Interviewer: How does an antibody grip a surface where acidic side chains and exposed backbone, both comfortable in water, lie among small nonpolar patches? Our target is the PUA domain of probable tRNA pseudouridine synthase B from Haloarcula marismortui.

Its sequence is: LPRVTIAPSAAREVAEGAPVYAPGVIETGPAEVGDATPEIDSQVVSVTPDGAAVCLGTLVSDPDADSGLVVELDRMLV

The starting antibody Fv is: VH: QVQLVQSGAEVKKPGASVKVSCKASGYAFAYARTHWVRQAPGQGLEWMGWIYPKKGKTNYAQKVQGRVTMTADTSTSTAYMDLRSLRSDDTAVYYCARGFKYHPPDVWGQGTTVTVSS VL: DIVMTQTPLSLSVTPGQPASISCKSSQSLVRPYVNPLLYWYLQKPGQPPQLLIVEVEYRESGVPDRFSGSGSGTDFTLKISRVEAEDVGIYYCMQGLNGRGTFGQGTKVEIK

Predicted starting complex, target first:
Amino acid sequence: LPRVTIAPSAAREVAEGAPVYAPGVIETGPAEVGDATPEIDSQVVSVTPDGAAVCLGTLVSDPDADSGLVVELDRMLV
Amino acid sequence: QVQLVQSGAEVKKPGASVKVSCKASGYAFAYARTHWVRQAPGQGLEWMGWIYPKKGKTNYAQKVQGRVTMTADTSTSTAYMDLRSLRSDDTAVYYCARGFKYHPPDVWGQGTTVTVSS
Amino acid sequence: DIVMTQTPLSLSVTPGQPASISCKSSQSLVRPYVNPLLYWYLQKPGQPPQLLIVEVEYRESGVPDRFSGSGSGTDFTLKISRVEAEDVGIYYCMQGLNGRGTFGQGTKVEIK
């Protein structure tokens, strides 16, 4: 799955059931060149900066947005 | 493994330019910011700016605005910092480092010593 | 740009004793939903800086738990509960708000 890297404080909130808001998104690029990139309305995995998976979610807006909801929580992975 | 390797030491005269290279490996270079940070002898760290190749964006510290150009070649995963109109107080070690929009420089190059003397 | 002011600029510590470094920003670093972009680095002699703490309080992988960060708004603190010989070097805070980084002046930590 494409991944969205989220801030540590956002990961703490997601572990408590919160969605991912734009200020919590730090990276949406592929792990390596040629890997899949996130698309709106598709499933993504939210990860910490060290690569640990936090949740499965649905990308609901541009991950480069400055405000608003970006990832809705589908399922916790922690 | 994530790694940044910089070009070798430079000695320049005042008024000249210097271009330092920084080759990245082990990550998707175009999707990260490459920061440049310098440190004059015996002094603290000074952030100079970053380049974000994916969107073609740069952001420069005010102190060096107008004298610096940061570029990147995604085909070689190499970032460049070009500093013009050099002065003696530009003598420093220049570091490149990987970061992201909301994450600081986390992996650093080895540093490149630039000496500006008449 | 945001000015980061560290105190003290130099600190001599007996091994095993605590150390505390203050970092104050010229503007609030508060962000919605997430911690401020406030970071701590250690630069050991002859080495590039190494990242210790992100978002005020989160230790990077491999950083010992004797390092802790705290603070809010404009006032931030790095604490070392028991200073060891390997902790010698210069500590910098850095902020990253608005995509424009600035470092504090640095705090030299020595063993006495």
């Amino acid at each position: 799955l494409p991944r969205v890297t989220i801030a540590p404080s956002a990961a703490r909130e997601v572990a408590e059931g919160a969605p991912v808001y734009a200020p919590g998104v730090i990276e949406t690029g592929p792990a390596e060149v040629g890997d899949a990139t996130p698309e709106i309305d598709s499933q993504v995995v939210s990860v910490t900066p060290d690569g640990a998976a936090v949740c499965l979610g649905t990308l609901v807006s541009d991950p480069d947005a400055d405000s608003g909801l970006v990832v809705e929580l589908d399922r916790m992975l922690v | 493994q994530v790694q940044l390797v910089q070009s070798g030491a430079e000695v320049k005269k005042p008024g000249a330019s210097v271009k330092v290279s920084c080759k990245a490996s082990g990550y998707a270079f175009a999707y990260a910011r490459t920061h440049w940070v310098r440190q004059a002898p015996g002094q603290g760290l000074e952030w100079m700016g970053w380049i974000y190749p994916k969107k073609g964006k740069t952001n420069y510290a005010q102190k060096v605005q107008g004298r610096v150009t940061m570029t990147a070649d995604t085909s070689t995963s190499t970032a460049y910092m070009d500093l013009r109109s050099l002065r003696s107080d530009d003598t420093a070690v220049y570091y490149c480092a990987r970061g992201f929009k909301y994450h600081p420089p986390d992996v650093w190059g080895q540093g490149t010593t630039v000496t500006v003397s008449s | 740009d945001i000015v980061m002011t560290q105190t003290p600029l130099s600190l001599s510590v007996t091994p095993g004793q605590p150390a505390s470094i203050s970092c104050k920003s010229s503007q609030s670093l508060v962000r919605p939903y997430v911690n401020p972009l406030l970071y701590w680095y250690l630069q050991k002699p002859g080495q590039p800086p190494q990242l210790l703490i992100v978002e005020v309080e989160y230790r990077e992988s491999g950083v010992p738990d004797r390092f802790s960060g705290s603070g809010s708004g404009t006032d931030f603190t790095l604490k070392i509960s028991r200073v060891e010989a390997e902790d010698v070097g210069i500590y910098y805070c850095m902020q990253g708000l608005n995509g424009r980084g600035t470092f504090g002046q640095g705090t030299k930590v020595e063993i006495k």

Designer: It has to compensate for the water it displaces by matching shape, charge and hydrogen bonds. All structures and outcomes here are computed, and none is confirmed by experiment. Numbering is sequential along each chain. Antibody residues carry VH or VL, and the others belong to the target.

Interviewer: What does VH Phe100Gly do to the starting design?

Designer: This CDR-H3 ring rests against the target's Ile26 and Glu27. Removing it is predicted to diminish binding. No reliable pose emerges, but glycine probably leaves that patch uncovered.

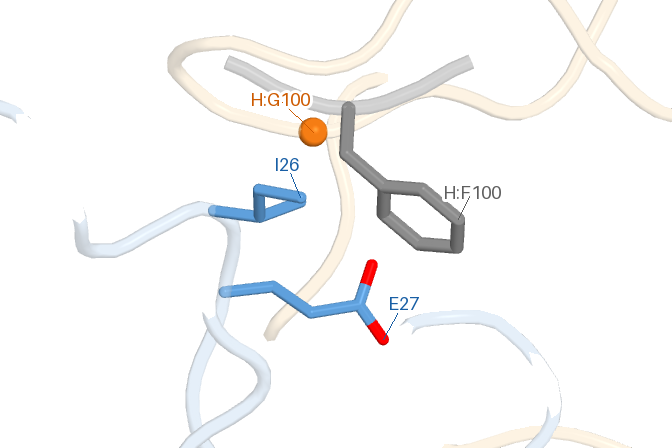
VH Phe100Gly is shown with the old side chain in gray, the new residue in orange, and target Ile26 and Glu27 in blue. These views use one predicted model apiece and draw its polar contacts as dashes; the text goes by what most predictions agree on, which may be fewer bonds.

Interviewer: What about VH Tyr31Thr, VH Lys55Asn and VL Tyr33Val together?

Designer: VH Tyr31 lies on Gly29 and Pro30, VH Lys55 forms a salt bridge with Asp64, and VL Tyr33 covers Tyr21 and Pro23. Predicted affinity is much lower, and the pose is uncertain. Two rings and a charge go at once, so this round cannot apportion the loss.

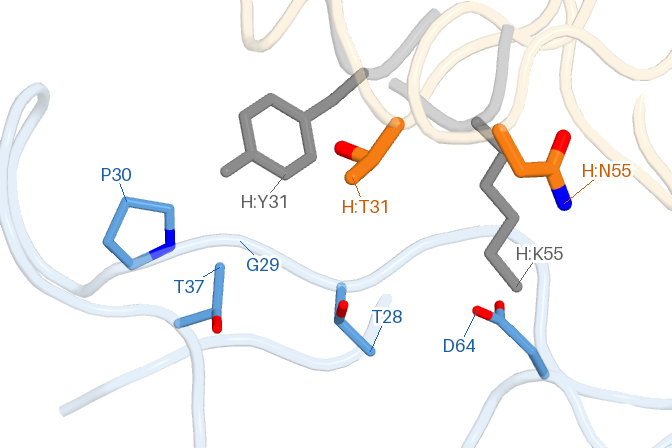
VH Tyr31Thr and VH Lys55Asn appear with target Gly29, Pro30 and Asp64.

Interviewer: And VH Ala28Thr, in CDR-H1?

Designer: The alanine touches Pro30. Computed binding is about the same, so alanine stays. Threonine only grazes Pro30 and Val33, which suggests a peripheral position.

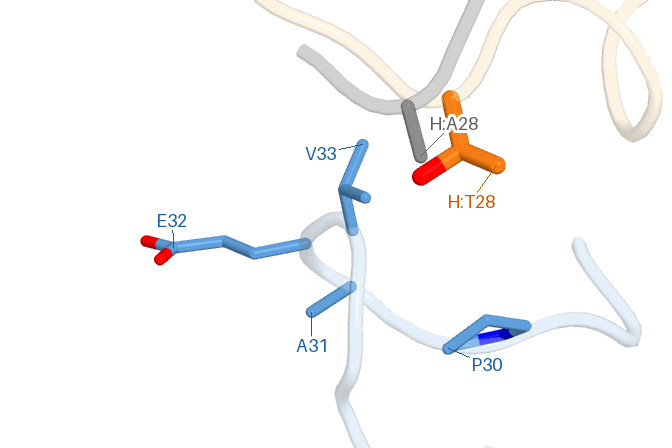
VH Ala28Thr is drawn beside target Pro30 through Val33.

Interviewer: How does VL Tyr33Ile fare?

Designer: This is the CDR-L1 ring covering Tyr21 and Pro23. The variant is predicted to bind far more weakly. Its placement is unclear, but a branched aliphatic chain probably cannot replace the flat face that tyrosine offers to proline and another aromatic ring.

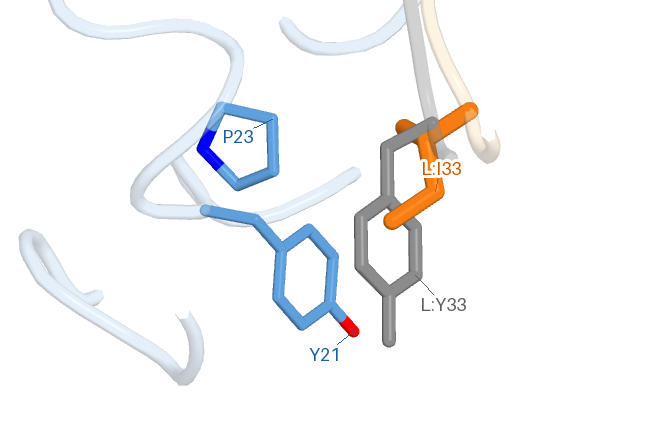
VL Tyr33Ile appears with target Tyr21 and Pro23.

Interviewer: What happens with VH Lys101Gly?

Designer: The lysine hydrogen-bonds to the Asp64 backbone and pairs with Asp66. The mutation is expected to hurt binding. There is no dependable structure, though losing a positive charge beside an acidic loop is a plausible cause.

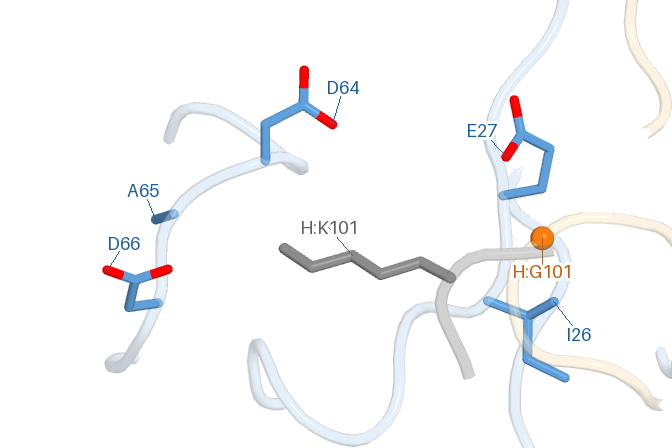
VH Lys101Gly is shown near target Asp64, Ala65 and Asp66.

Interviewer: And VL Glu57Leu, in CDR-L2?

Designer: The glutamate forms a salt bridge with Arg12. Computed binding goes down sharply, with no trustworthy pose. Although the target is acidic overall, this spot is positive, and leucine presumably deprives the arginine of its counter-charge.

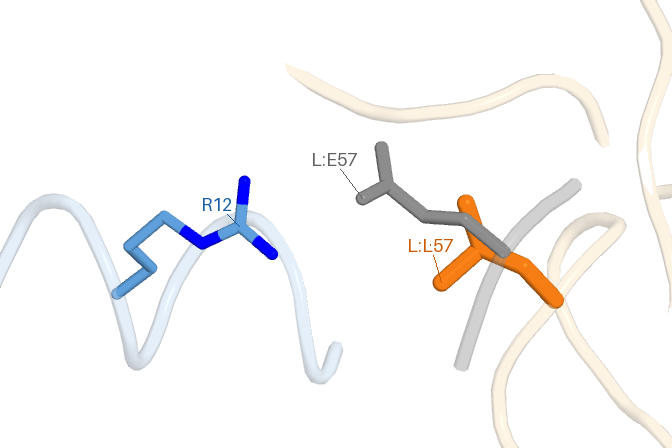
VL Glu57Leu is drawn with target Arg12.

Interviewer: What does VL Tyr33Val do by itself?

Designer: It again removes the ring from Tyr21 and Pro23. Predicted affinity is much lower, and the complex is poorly defined. Valine likely shares isoleucine's shape problem. This mutation could account for the earlier triple's loss, though that doesn't clear its companions.

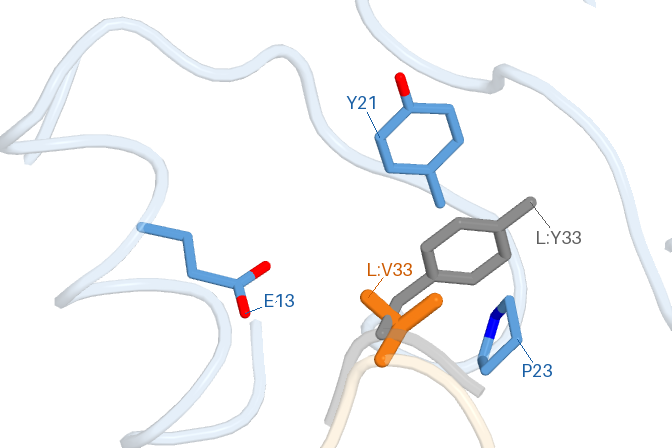
VL Tyr33Val appears with target Glu13, Tyr21 and Pro23.

Interviewer: How about combining VH Lys55Gln, VH Tyr102Leu and VL Val34Ala?

Designer: The lysine pairs with Asp64, the tyrosine touches Pro23, and the valine sits against Ala10 and Pro23. The combination is predicted to diminish binding greatly, so the start remains the running best. Lost charge and reduced packing may both matter, but no reliable pose or isolated mutation separates them.

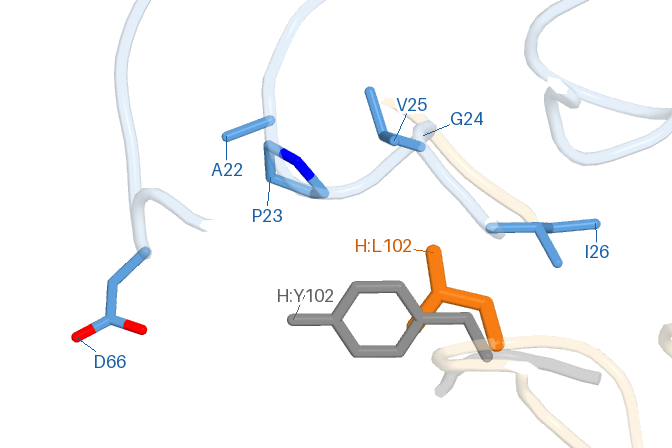
VH Tyr102Leu is shown beside target Ala22 through Ile26.

Interviewer: What about VL Glu60Phe?

Designer: This CDR-L2 glutamate has no consistent contact with the target. The mutation is predicted to boost binding and joins the running best. Phenylalanine makes no consistent contact either, and VH His103 loses its packing against Pro49, so the contacts don't explain the gain. Less negative charge facing an acidic target is one possibility.

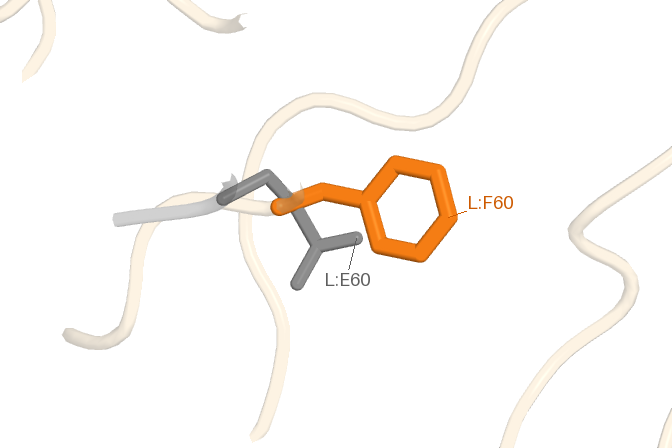
VL Glu60Phe is shown with no target residue close enough to draw.

Interviewer: On that background, what does VH Tyr102Asn do?

Designer: The CDR-H3 tyrosine leans on Pro23. Predicted affinity is higher, and the mutation is carried forward. Asparagine hydrogen-bonds to the backbone of Ala22, Pro23 and Val25, so a short amide seems to suit this exposed main chain better than a ring. Nearby, VH Tyr52 engages Asp64, while VH Lys101 gains packing against Val25 and loses its bonds to Asp64 and Asp66.

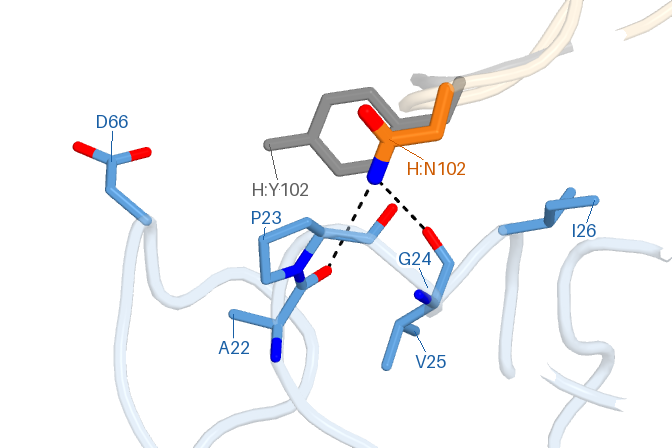
VH Tyr102Asn appears with target Ala22, Pro23 and Val25.

Interviewer: And next door, VH Lys101Tyr?

Designer: The lysine now touches Val25 and bonds to the backbone of Pro63 and Ala65. The variant is predicted to bind much more weakly. Tyrosine only brushes Ile26 and Asp66, VH Asn102 loses its bond to Ala22, and VH Tyr52 stops packing against Asp64. Together with the glycine result, this suggests a need for a slender, positive hydrogen-bond donor.

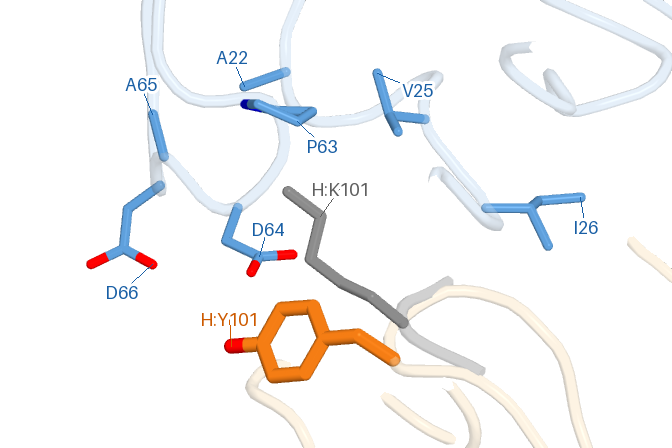
VH Lys101Tyr is drawn with target Val25, Ile26 and Pro63 through Asp66.

Interviewer: What comes of VL Pro32Met?

Designer: The proline just skims the target's Pro23. Predicted affinity is essentially unchanged, and proline is kept. Methionine skims the same residue, apparently adding little buried surface.

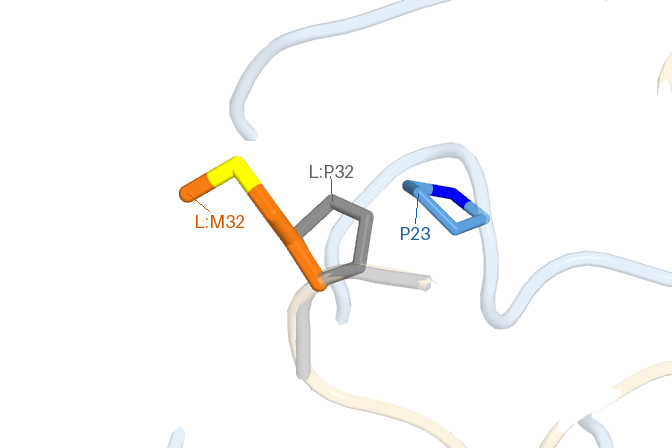
VL Pro32Met appears beside target Pro23.

Interviewer: How do VH Lys55Arg, VL Pro36Ala and VL Gly101Asp fare together?

Designer: The CDR-H2 lysine now bridges Asp62 and Asp64, while neither VL residue has a steady target contact. Computed binding goes up, and all three enter the running best. Arginine keeps both salt bridges, and the VL positions still lack steady contacts. Glu27 gains packing from VH Tyr31, a hydrogen bond from VH Tyr52 and a salt bridge from VH Lys54, though it loses VH Phe100, and some packing at Pro30 and Thr37 goes too. Better polar partners for Glu27 may explain the gain, but no single mutation can take credit.

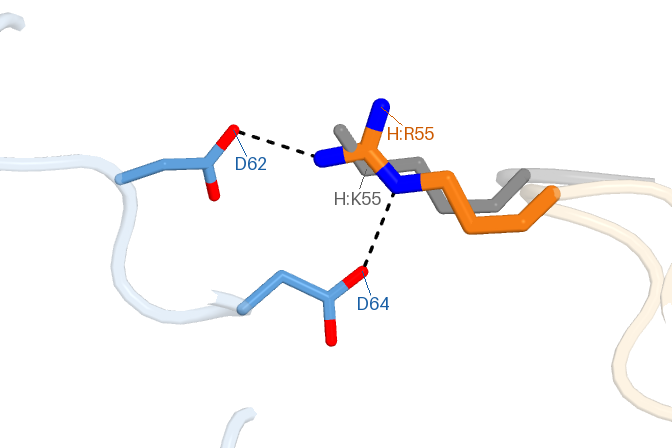
VH Lys55Arg is shown with target Asp62 and Asp64.

Interviewer: What about VH His103Met with VL Tyr33Trp and VL Glu55Met?

Designer: The histidine touches Ile26, the tyrosine covers Tyr21 and Pro23, and the glutamate hydrogen-bonds to the side chain and backbone of Ser9. This set is expected to hurt binding badly, and it yields no reliable pose. Methionine is a poor substitute for a carboxylate and tryptophan may be too bulky, but their shares are unknown.

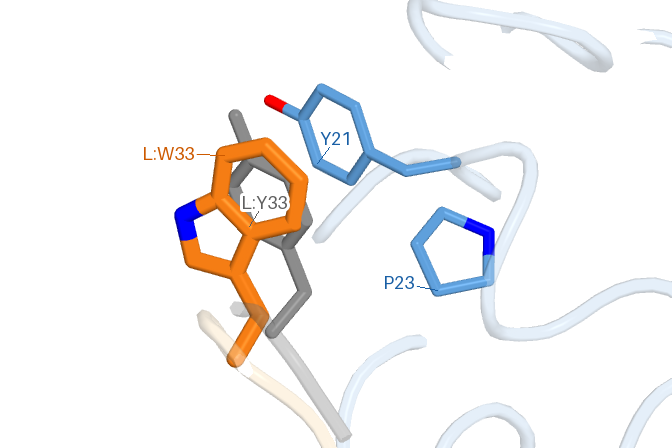
VL Tyr33Trp is laid onto the earlier design's pose beside target Tyr21 and Pro23.

Interviewer: And VH Arg55Gly?

Designer: The arginine pairs with Asp62 and Asp64. Predicted affinity is lower, so it stays. Glycine makes no steady contact, VH Tyr31 loses Glu27 and Thr28, and VH Tyr52 loses its bond to Glu27. The salt bridges may therefore also help position neighbouring residues.

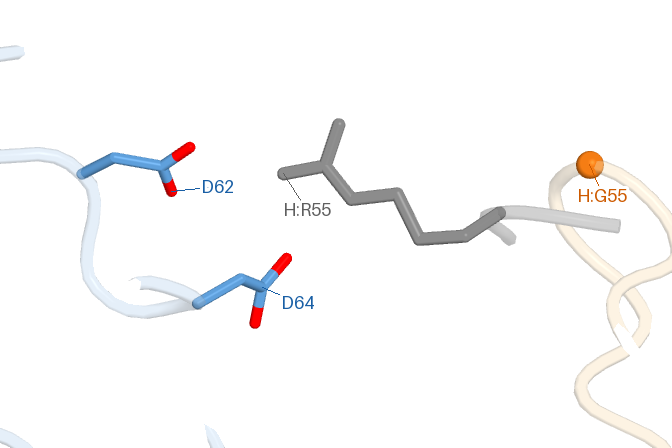
VH Arg55Gly appears with target Asp62 and Asp64.

Interviewer: What happens with VH Tyr31Gly, VL Tyr33Trp and VL Asn35Tyr?

Designer: VH Tyr31 spans Glu27 through Pro30, VL Tyr33 covers Tyr21 and Pro23, and VL Asn35 hydrogen-bonds to Ser9 and Arg12. Computed binding goes down steeply. Tryptophan keeps both packing partners, but glycine loses contact, the new tyrosine merely rests on Ser9, and Glu27 loses its bonds to VH Tyr52 and VH Lys54. Those losses probably contribute, though none of the mutations is isolated.

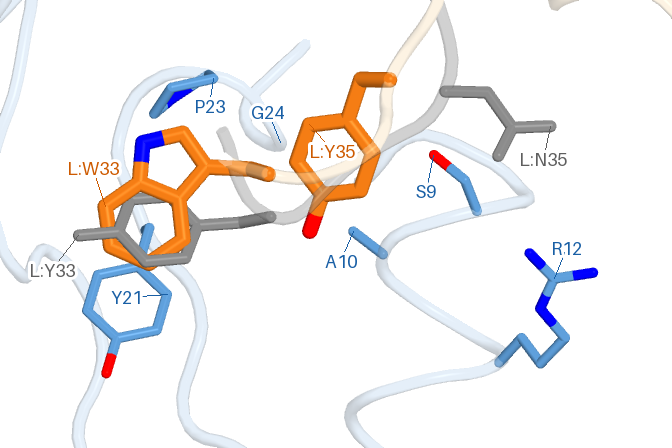
VL Asn35Tyr and VL Tyr33Trp are drawn with target Ser9, Arg12, Tyr21 and Pro23.

Interviewer: How does VL Val34Gln do?

Designer: The valine nestles against Ala10 and Pro23. The variant is predicted to bind far more weakly. Glutamine keeps that packing and adds hydrogen bonds to Ser9, Glu13 and the Ala10 backbone, yet VL Asn35 loses its bonds to Ser9 and Arg12. The longer polar chain probably disturbs its neighbour and is costly to strip of water, so extra contacts need not pay.

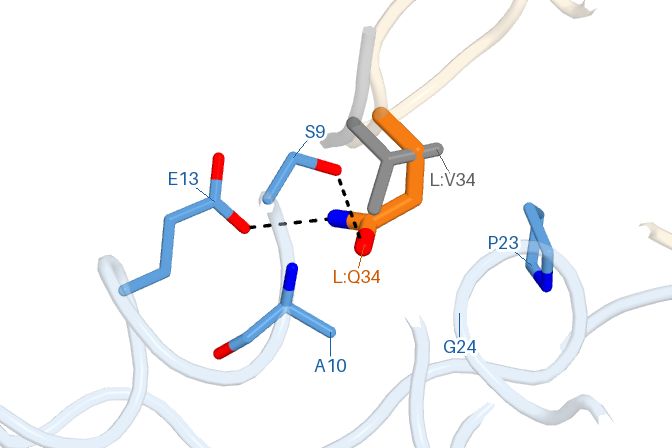
VL Val34Gln appears with target Ser9, Ala10, Glu13 and Pro23.

Interviewer: And VH Tyr52Ile?

Designer: The tyrosine hydrogen-bonds to Glu27 and Asp64. Computed binding holds roughly level, and tyrosine stays. Isoleucine makes no steady contact, and VH Lys54 lets go of Glu27. However, VH Arg55 picks up Glu27 while VH Lys57 and VH Lys101 pair with Asp64, which may compensate.

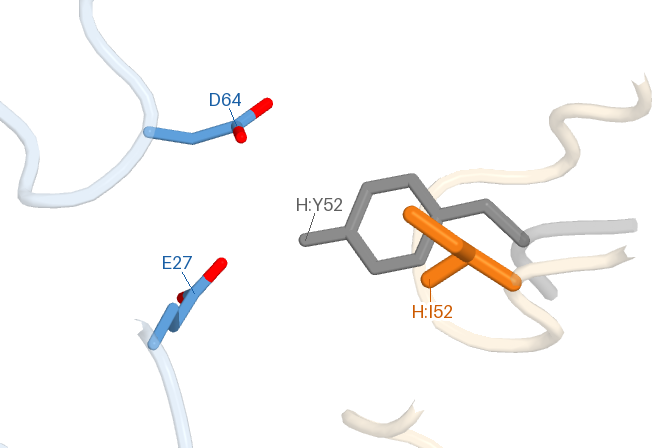
VH Tyr52Ile is shown with target Glu27 and Asp64.

Interviewer: Which design is best overall?

Designer: The one carrying VH Lys55Arg, VH Tyr102Asn, VL Pro36Ala, VL Glu60Phe and VL Gly101Asp. It is predicted to bind far more tightly than the start, with a confidently modelled interface.

Its sequence is: VH: QVQLVQSGAEVKKPGASVKVSCKASGYAFAYARTHWVRQAPGQGLEWMGWIYPKRGKTNYAQKVQGRVTMTADTSTSTAYMDLRSLRSDDTAVYYCARGFKNHPPDVWGQGTTVTVSS VL: DIVMTQTPLSLSVTPGQPASISCKSSQSLVRPYVNALLYWYLQKPGQPPQLLIVEVEYRFSGVPDRFSGSGSGTDFTLKISRVEAEDVGIYYCMQGLNGRDTFGQGTKVEIK

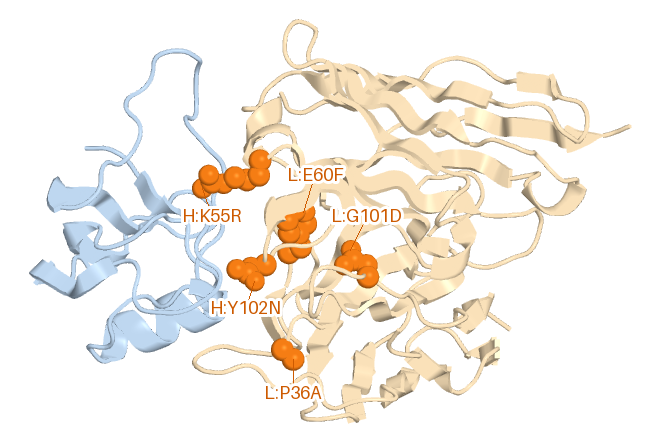
The whole final complex shows the target in pale blue, the binder in pale orange, and side chains that differ from the start as orange spheres.

Interviewer: So what does this target want from a binder?

Designer: The predictions favor matching charge locally: VH Arg55 and VH Lys101 at the acidic loop from Asp62 to Asp66, and VL Glu57 opposite Arg12. Around Pro23, they favor the flat ring of VL Tyr33, the compact nonpolar VL Val34, and the short amide of VH Asn102 bonding to backbone. VH Phe100 supplies aromatic packing against Ile26.

VH Tyr31 along Glu27 to Pro30, and VL Asn35 and VL Glu55 at Ser9, also look worth keeping, although that evidence comes from combined mutations. VL Phe60 is favored without any steady contact, while VH Ala28, VH Tyr52 and VL Pro32 each tolerate the one replacement tried.

The predictions argue against cutting contact residues down to glycine, replacing VL Tyr33 with a branched aliphatic chain, removing the counter-charge to Arg12, or putting a ring in place of VH Lys101 or a long polar chain in place of VL Val34.